Student: What is the target?

Tutor: It is a flavodoxin-like domain-containing protein from Alteromonadaceae, possibly just one domain of it.

Student: The target sequence is: MNKVAILVGSVYGAAEELGEYIAGELADNTITQVFTDAALADVLSYAPTVWVVVTSTTGLGDIPDNLLGLFEEMKTEFPDLSHAKYAVVAMGDSTYVDSYCGAGKKFDELLKQLTAKPLQDRLEIDACETMDPVDYAQGWVKDLAVNID

The starting binder, a 70-residue minibinder, is: SLEERVARVVNSFLFYAPPTPEAVEELVRRKLGGDNERVERAIEAGLELFETKDPESRAAFREAVREALA

The two are predicted to dock like this:
């Protein structure tokens, strides 16, 4: 049975709400937990088979503070994730060309460096084109649920 | 539509999360355009959302944005 860790980077709540939506959609067929402000040791002790990152972007492409600590610990400790799978939802605003979805892109690259296997392409949610991020994500989340199975 | 425009401004704030008061003001002015009292009220609501980060301040920001775009 798959254990899903949903790792949320959120400043004003949108990424957290989307992470909760994804957890709800996966709940019937997985053990799923949402993490904010998590230490790496806590995530590793949970022993997820699937890592799902859901994050907004702050500053100049930066990772929100409630996810940054985990990101930096993972870079330093460099855990072997070769037995894990992952998916990423990156939120941003394309009018900030150089930093568009920067947080999610950074985490995606880190998970690849840690040898985790992607389940599907990163979802990028652009404020310029999206009224409701949950509605926009529905198809991608449906695919995620299938690909986890 | 008005709701689409409101959604894009609010979502810009939420997805490209301004980390400082200066970034809040810059984002709101950039997205709303103009230099009037409604824009100033939206900035004030955005600064409150920056400080509190709670659902009530987010709802107030959305309403201020709607008023500025109406």
């Amino acid at each position: 049975m798959n254990k899903v860790a949903i790792l949320v980077g959120s400043v004003y709540g949108a990424a957290e709400e989307l992470g909760e939506y994804i957890a709800g959609e996966l709940a019937d067929n997985t053990i799923t937990q949402v993490f904010t402000d998590a230490a790496l040791a806590d995530v590793l002790s949970y022993a997820p088979t699937v890592w799902v990152v859901v994050t907004s972007t702050t500053g100049l492409g930066d990772i929100p503070d409630n996810l940054l600590g985990l990101f930096e610990e993972m870079k330093t400790e460099f855990p072997d994730l070769s037995h894990a799978k992952y998916a990423v939802v990156a939120m941003g605003d394309s009018t900030y060309v150089d930093s568009y979805c920067g947080a999610g892109k950074k985490f995606d690259e880190l998970l690849k460096q840690l040898t985790a296997k992607p389940l599907q392409d990163r979802l990028e949610i652009d404020a310029c084109e999206t009224m409701d991020p949950v509605d926009y994500a529905q198809g991608w989340v449906k695919d995620l649920a299938v690909n986890i199975d | 539509s008005l709701e689409e425009r409101v959604a894009r401004v609010v979502n810009s704030f939420l997805f490209y999360a301004p980390p400082t008061p200066e970034a809040v003001e810059e984002l709101v002015r950039r997205k709303l355009g103009g230099d009037n009292e409604r824009v100033e009220r939206a900035i004030e609501a955005g600064l409150e959302l920056f400080e509190t980060k709670d659902p009530e301040s987010r709802a107030a920001f959305r309403e201020a944005v709607r008023e500025a775009l109406a």

Where does it sit?

Tutor: Mostly on the target's loops, around V11 to G13, S56 to G59, D93 to Y96 and A127 to M131, along with nearby helix and strand residues. All structures and binding effects here are inferred by computation, not observed. Each variant is compared with the reference, the best design so far, initially the starting binder.

Student: In binder helix 3, F50 only grazes target Y12. What does F50->S do?

Tutor: It is predicted to destabilize the complex. Serine packs against Y12, and binder R8 gains a hydrogen bond to the target's C128 backbone, so the contacts don't explain the loss.

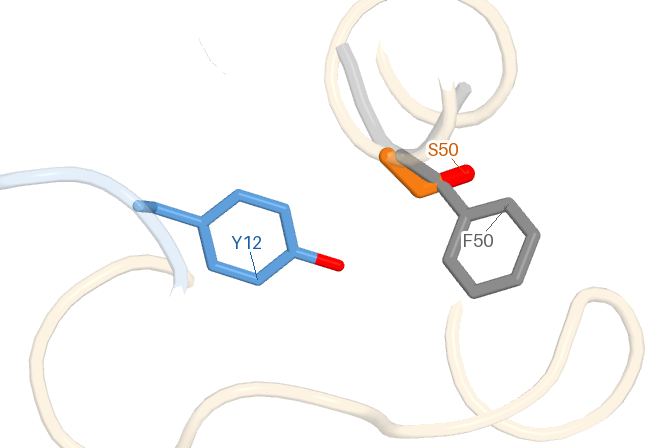
Binder edit F50->S beside target Y12, with the old side chain gray, the new one orange and target residues blue. Throughout, dashed lines are the polar contacts of just the one model drawn; only those that persist from model to model count as bonds in the text.

Student: Binder R58, in helix 4, forms a salt bridge with target E17. What about R58->Y?

Tutor: The prediction is a strongly destabilized complex. Tyrosine finds no lasting contact, though the R8 bond to target C128 appears again. Losing the charge pair is the likely cost.

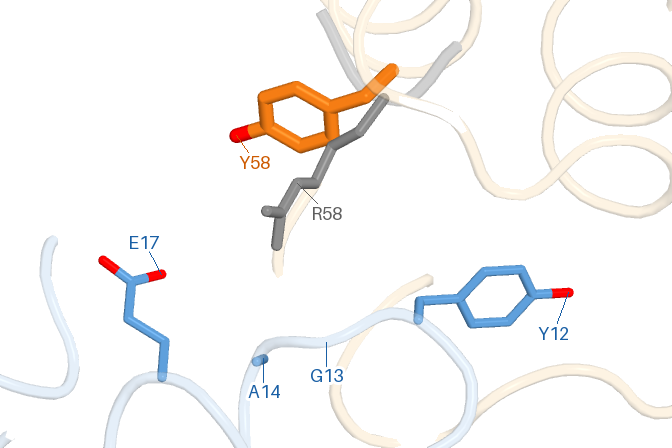
Binder edit R58->Y with target Y12, G13, A14 and E17.

Student: L14, in binder helix 1, rests against target Y12 and A14. And L14->E?

Tutor: That is predicted to destabilize the complex greatly. Glutamate keeps both neighbors, but binder E4 loses its packing on target M131, P18 on target Y12, and R30 on target Y96. A charge probably sits poorly on this largely nonpolar patch.

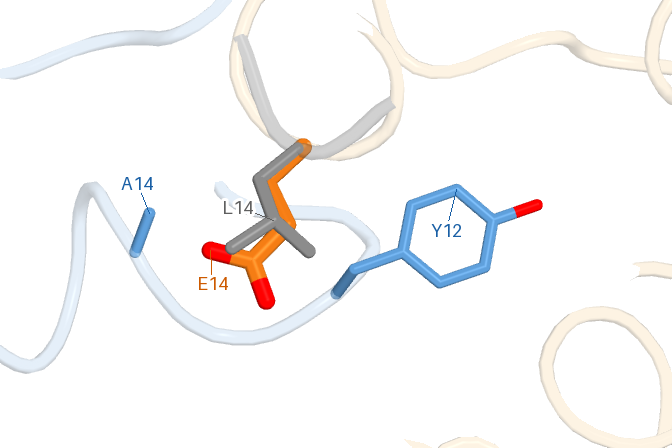
Binder edit L14->E with target Y12 and A14.

Student: Back at binder R58 and its bridge to target E17, how does R58->L fare?

Tutor: A large destabilization is predicted. Leucine makes no steady contact, and binder P18 stops packing on target Y12. Like tyrosine, leucine lacks the positive charge that E17 seems to call for.

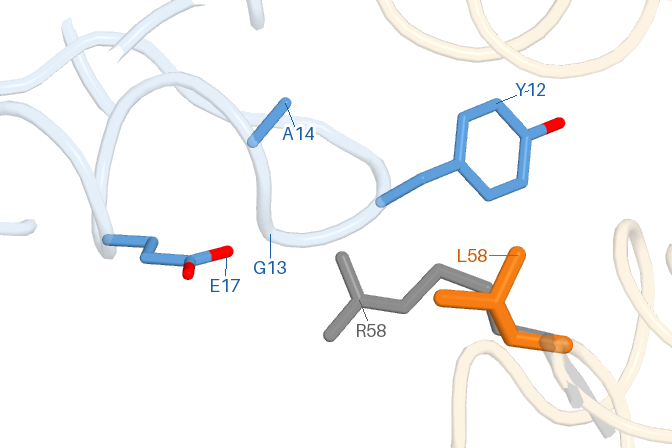
Binder edit R58->L with target Y12, G13, A14 and E17.

Student: K31, in binder helix 2, makes a salt bridge with target D93 and a hydrogen bond to target T95. What happens with K31->I?

Tutor: The complex is predicted to be much less stable. Isoleucine, short and nonpolar, holds no contact with the target. A new hydrogen bond from binder R30 to target Y96 apparently cannot replace what lysine supplies.

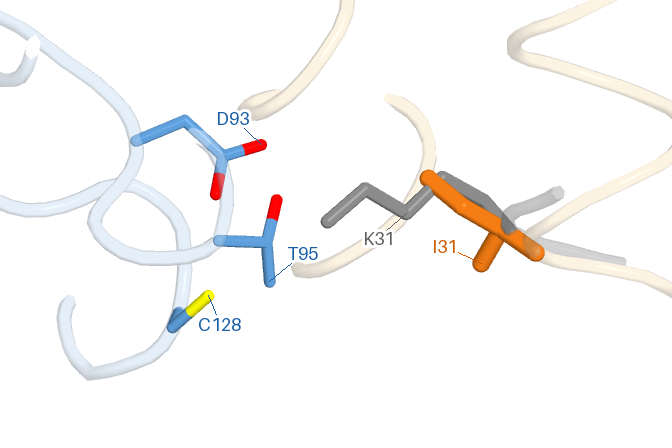
Binder edit K31->I with target D93, T95 and C128.

Student: N11, in binder helix 1, packs on target A127 and hydrogen-bonds to the backbone of T130 and M131. What of N11->L?

Tutor: It is predicted to destabilize the complex. Leucine packs on target A127, T130, M131 and P133, but its side chain cannot hydrogen-bond. It probably covers polar backbone groups that asparagine satisfies.

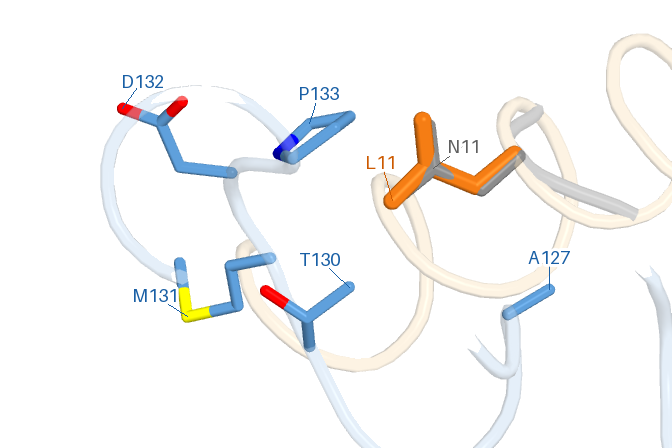
Binder edit N11->L with target A127, T130, M131, D132 and P133.

Student: P19, in the binder loop after helix 1, lies against target G59. What does P19->D do?

Tutor: This edit is predicted to stabilize the complex, and the variant becomes the reference. Aspartate only brushes target T58 and G59, while binder Y16 gains packing on target S99 and R8 bonds to the C128 backbone. That bond also appears in losing variants, so it is a weak explanation. Removing proline's constraint may let the loop settle differently.

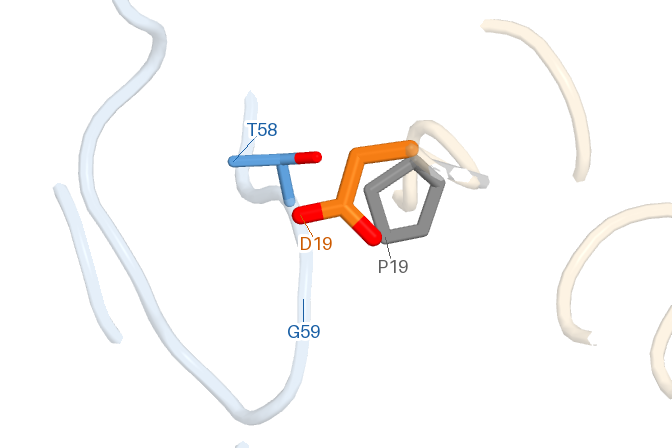
Binder edit P19->D with target T58 and G59.

Student: E40, in binder helix 3, has no lasting contact with the target. And E40->D?

Tutor: Predicted stability is essentially unchanged, so the reference stays. Aspartate keeps the charge and is likewise away from the interface.

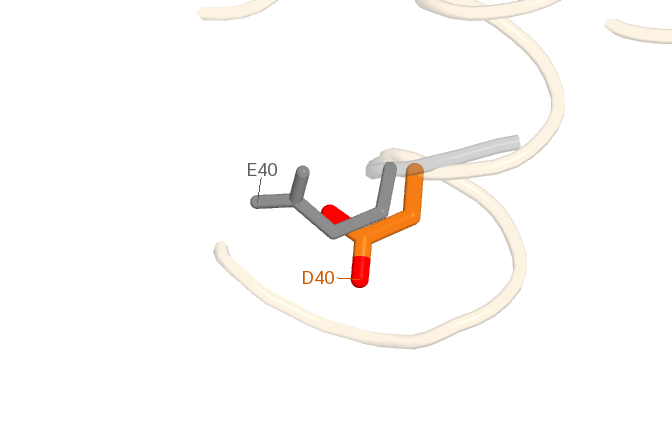
Binder edit E40->D, with no target residue close enough to draw.

Student: Binder L14 still packs on target Y12 and A14. How does L14->E do with D19 in place?

Tutor: Here too it is predicted to destabilize the complex, though less severely. Glutamate retains only A14. Binder R8 and R58 lose hydrogen bonds to the backbone of target C128 and Y12, respectively, and binder D19 sits near the like charge of target D62. Both results suggest this patch prefers a nonpolar partner.

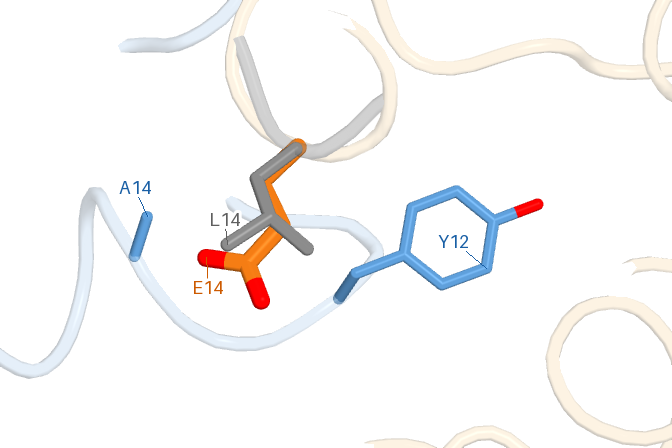
Binder edit L14->E, made on the D19 reference, with target Y12 and A14.

Student: Binder loop residue A17 packs on target V11 and Y12, and its backbone hydrogen-bonds to target T57 and T58. What about A17->E?

Tutor: The predicted effect is destabilizing. Glutamate keeps those contacts, adds packing on target S10 and S56, and hydrogen-bonds to S56 and the V11 backbone. Binder Y16 gains packing on target G59, while binder E26 loses a hydrogen bond to target Y96. Tucking a larger, charged group between these loops may cost more than the new bonds repay.

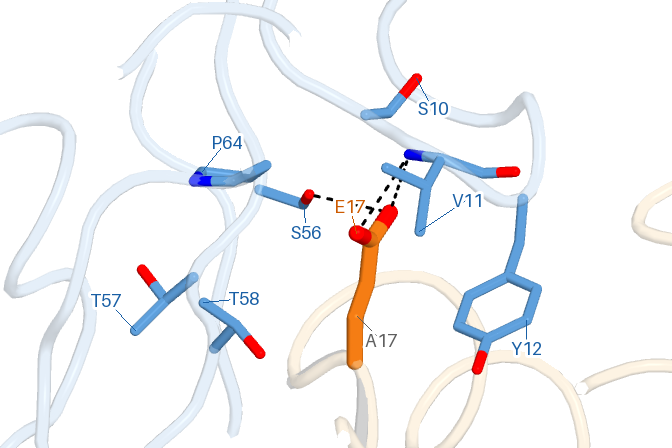
Binder edit A17->E with target S10, V11, Y12, S56, T57, T58 and P64.

Student: A7, in binder helix 1, touches target M131. What does A7->S change?

Tutor: Predicted stability stays about level, and the edit is not kept. Serine touches M131 too, so either small side chain seems to serve.

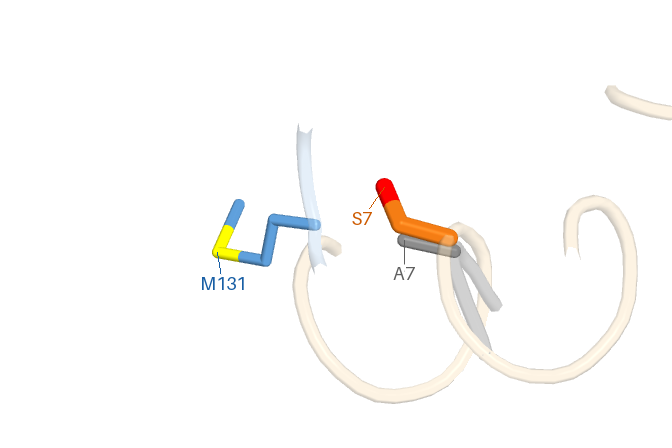
Binder edit A7->S with target M131.

Student: In this reference, binder R58 bonds to the target's Y12 backbone as well as pairing with target E17. What does R58->Y do here?

Tutor: Again the complex is predicted to be destabilized, by less than before. Tyrosine keeps neither interaction, which supports a need for arginine's reach and charge.

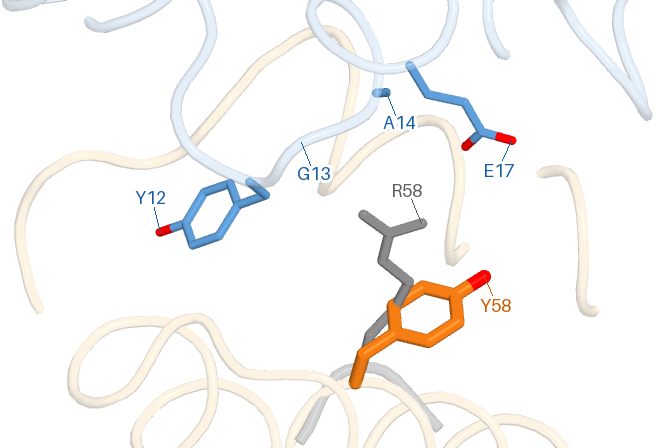
Binder edit R58->Y, made on the D19 reference, with target Y12, G13, A14 and E17.

Student: Binder F50 still only skims target Y12. And F50->E?

Tutor: The prediction is roughly neutral, so F50 stays. Glutamate packs on Y12, while binder P18 loses its packing there. The position evidently need not be aromatic. Why serine fares worse is unclear, and it is judged against a different reference.

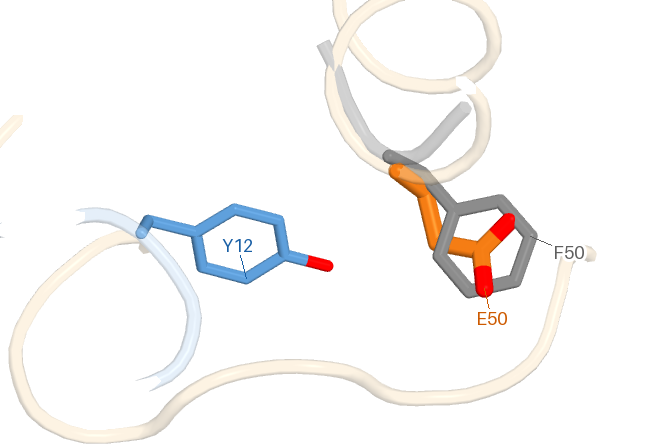
Binder edit F50->E with target Y12.

Student: K53, in the binder loop after helix 3, lies along target V11 and Y12. What about K53->L?

Tutor: That is predicted to destabilize the complex sharply. Leucine keeps Y12 but loses V11, and binder E26 loses its bond to target Y96. Lysine's long chain may be needed to span V11 and Y12, though that hardly explains so large an effect.

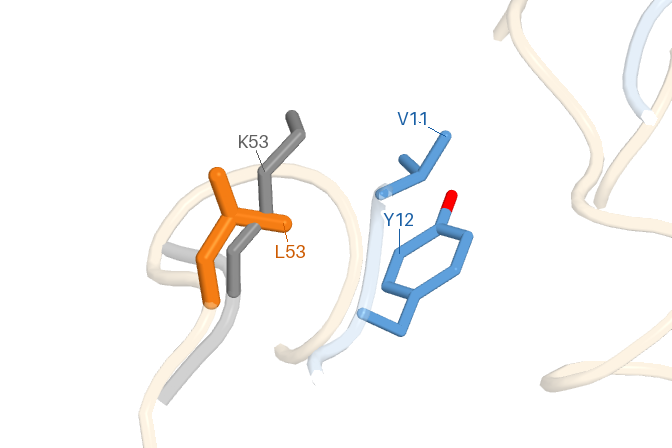
Binder edit K53->L with target V11 and Y12.

Student: R8, in binder helix 1, packs on target C128 and hydrogen-bonds to its backbone. How does R8->M fare?

Tutor: It leaves predicted stability much the same and is not carried forward. Methionine gives up the bond but packs on target C128 and E129. Either the bond matters little or the added packing compensates.

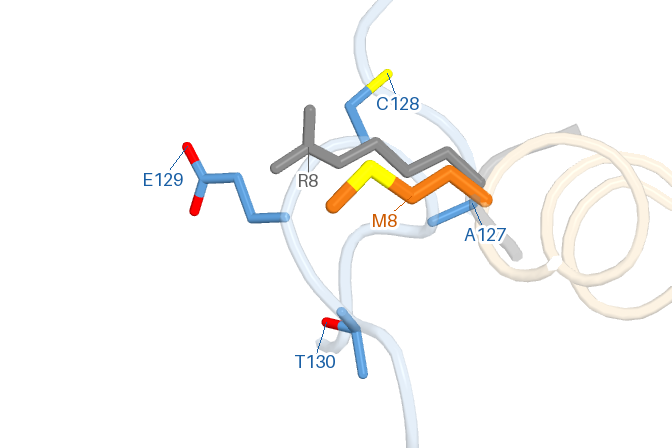
Binder edit R8->M with target A127, C128, E129 and T130.

Student: Binder loop residue Y16 packs on target T57, D93, Y96 and S99, and hydrogen-bonds to S99 and the G59 backbone. What does Y16->N do?

Tutor: It is predicted to stabilize the complex, making this variant the reference. Asparagine keeps only the packing on target D93 and Y96, and binder D19 lies near the like-charged target D62. The contacts don't account for the gain, though a smaller residue might ease crowding.

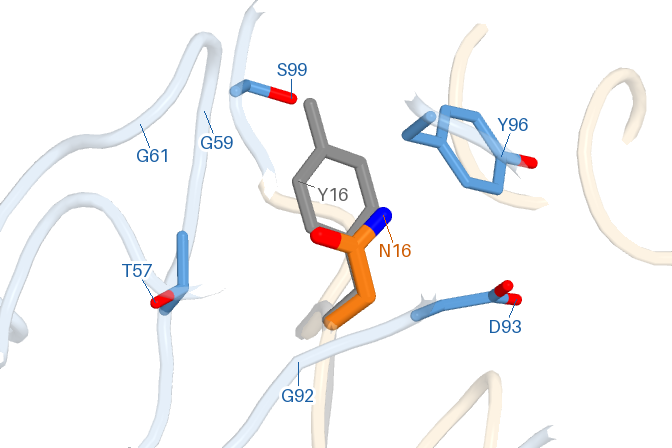
Binder edit Y16->N with target T57, G59, G61, G92, D93, Y96 and S99.

Student: Which design is best overall?

Tutor: The one carrying P19->D and Y16->N. Its complex is predicted to be far more stable than the starting one, with a confidently modelled interface. Its sequence is: SLEERVARVVNSFLFNAPDTPEAVEELVRRKLGGDNERVERAIEAGLELFETKDPESRAAFREAVREALA

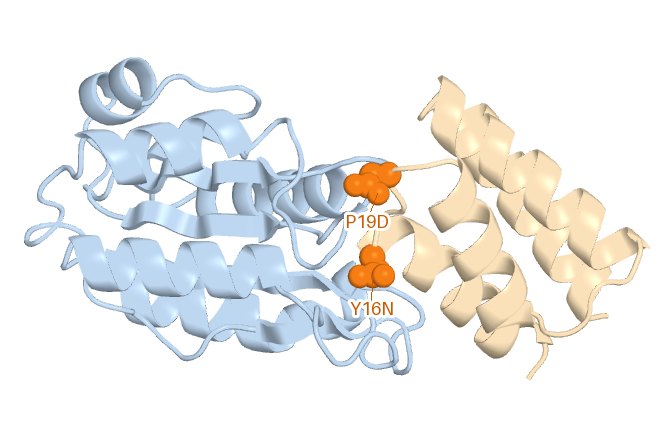
The whole final complex, with the target pale blue, the binder pale orange and side chains that differ from the start as orange spheres.

Student: So what does this target want from a binder?

Tutor: The predictions favor long, positive side chains facing its acids: binder K31 for target D93, and binder R58 for target E17. Around target Y12, they favor nonpolar L14, small A17 and long K53 on the binder. Binder N11 suits the backbone of target T130 and M131. Binder F15 packs broadly, including on target A14, M91, I125 and P133, but no variant tests it.

In the binder loop, the predictions prefer asparagine to tyrosine at 16 and aspartate to proline at 19, for uncertain reasons. Binder positions 7, 8 and 40 tolerate the edits tried, while 50 gives mixed results. The predictions argue against glutamate at binder positions 14 or 17, leucine at 11 or 53, and removing the charge at 31 or 58. They also warn against judging an edit by its added contacts alone.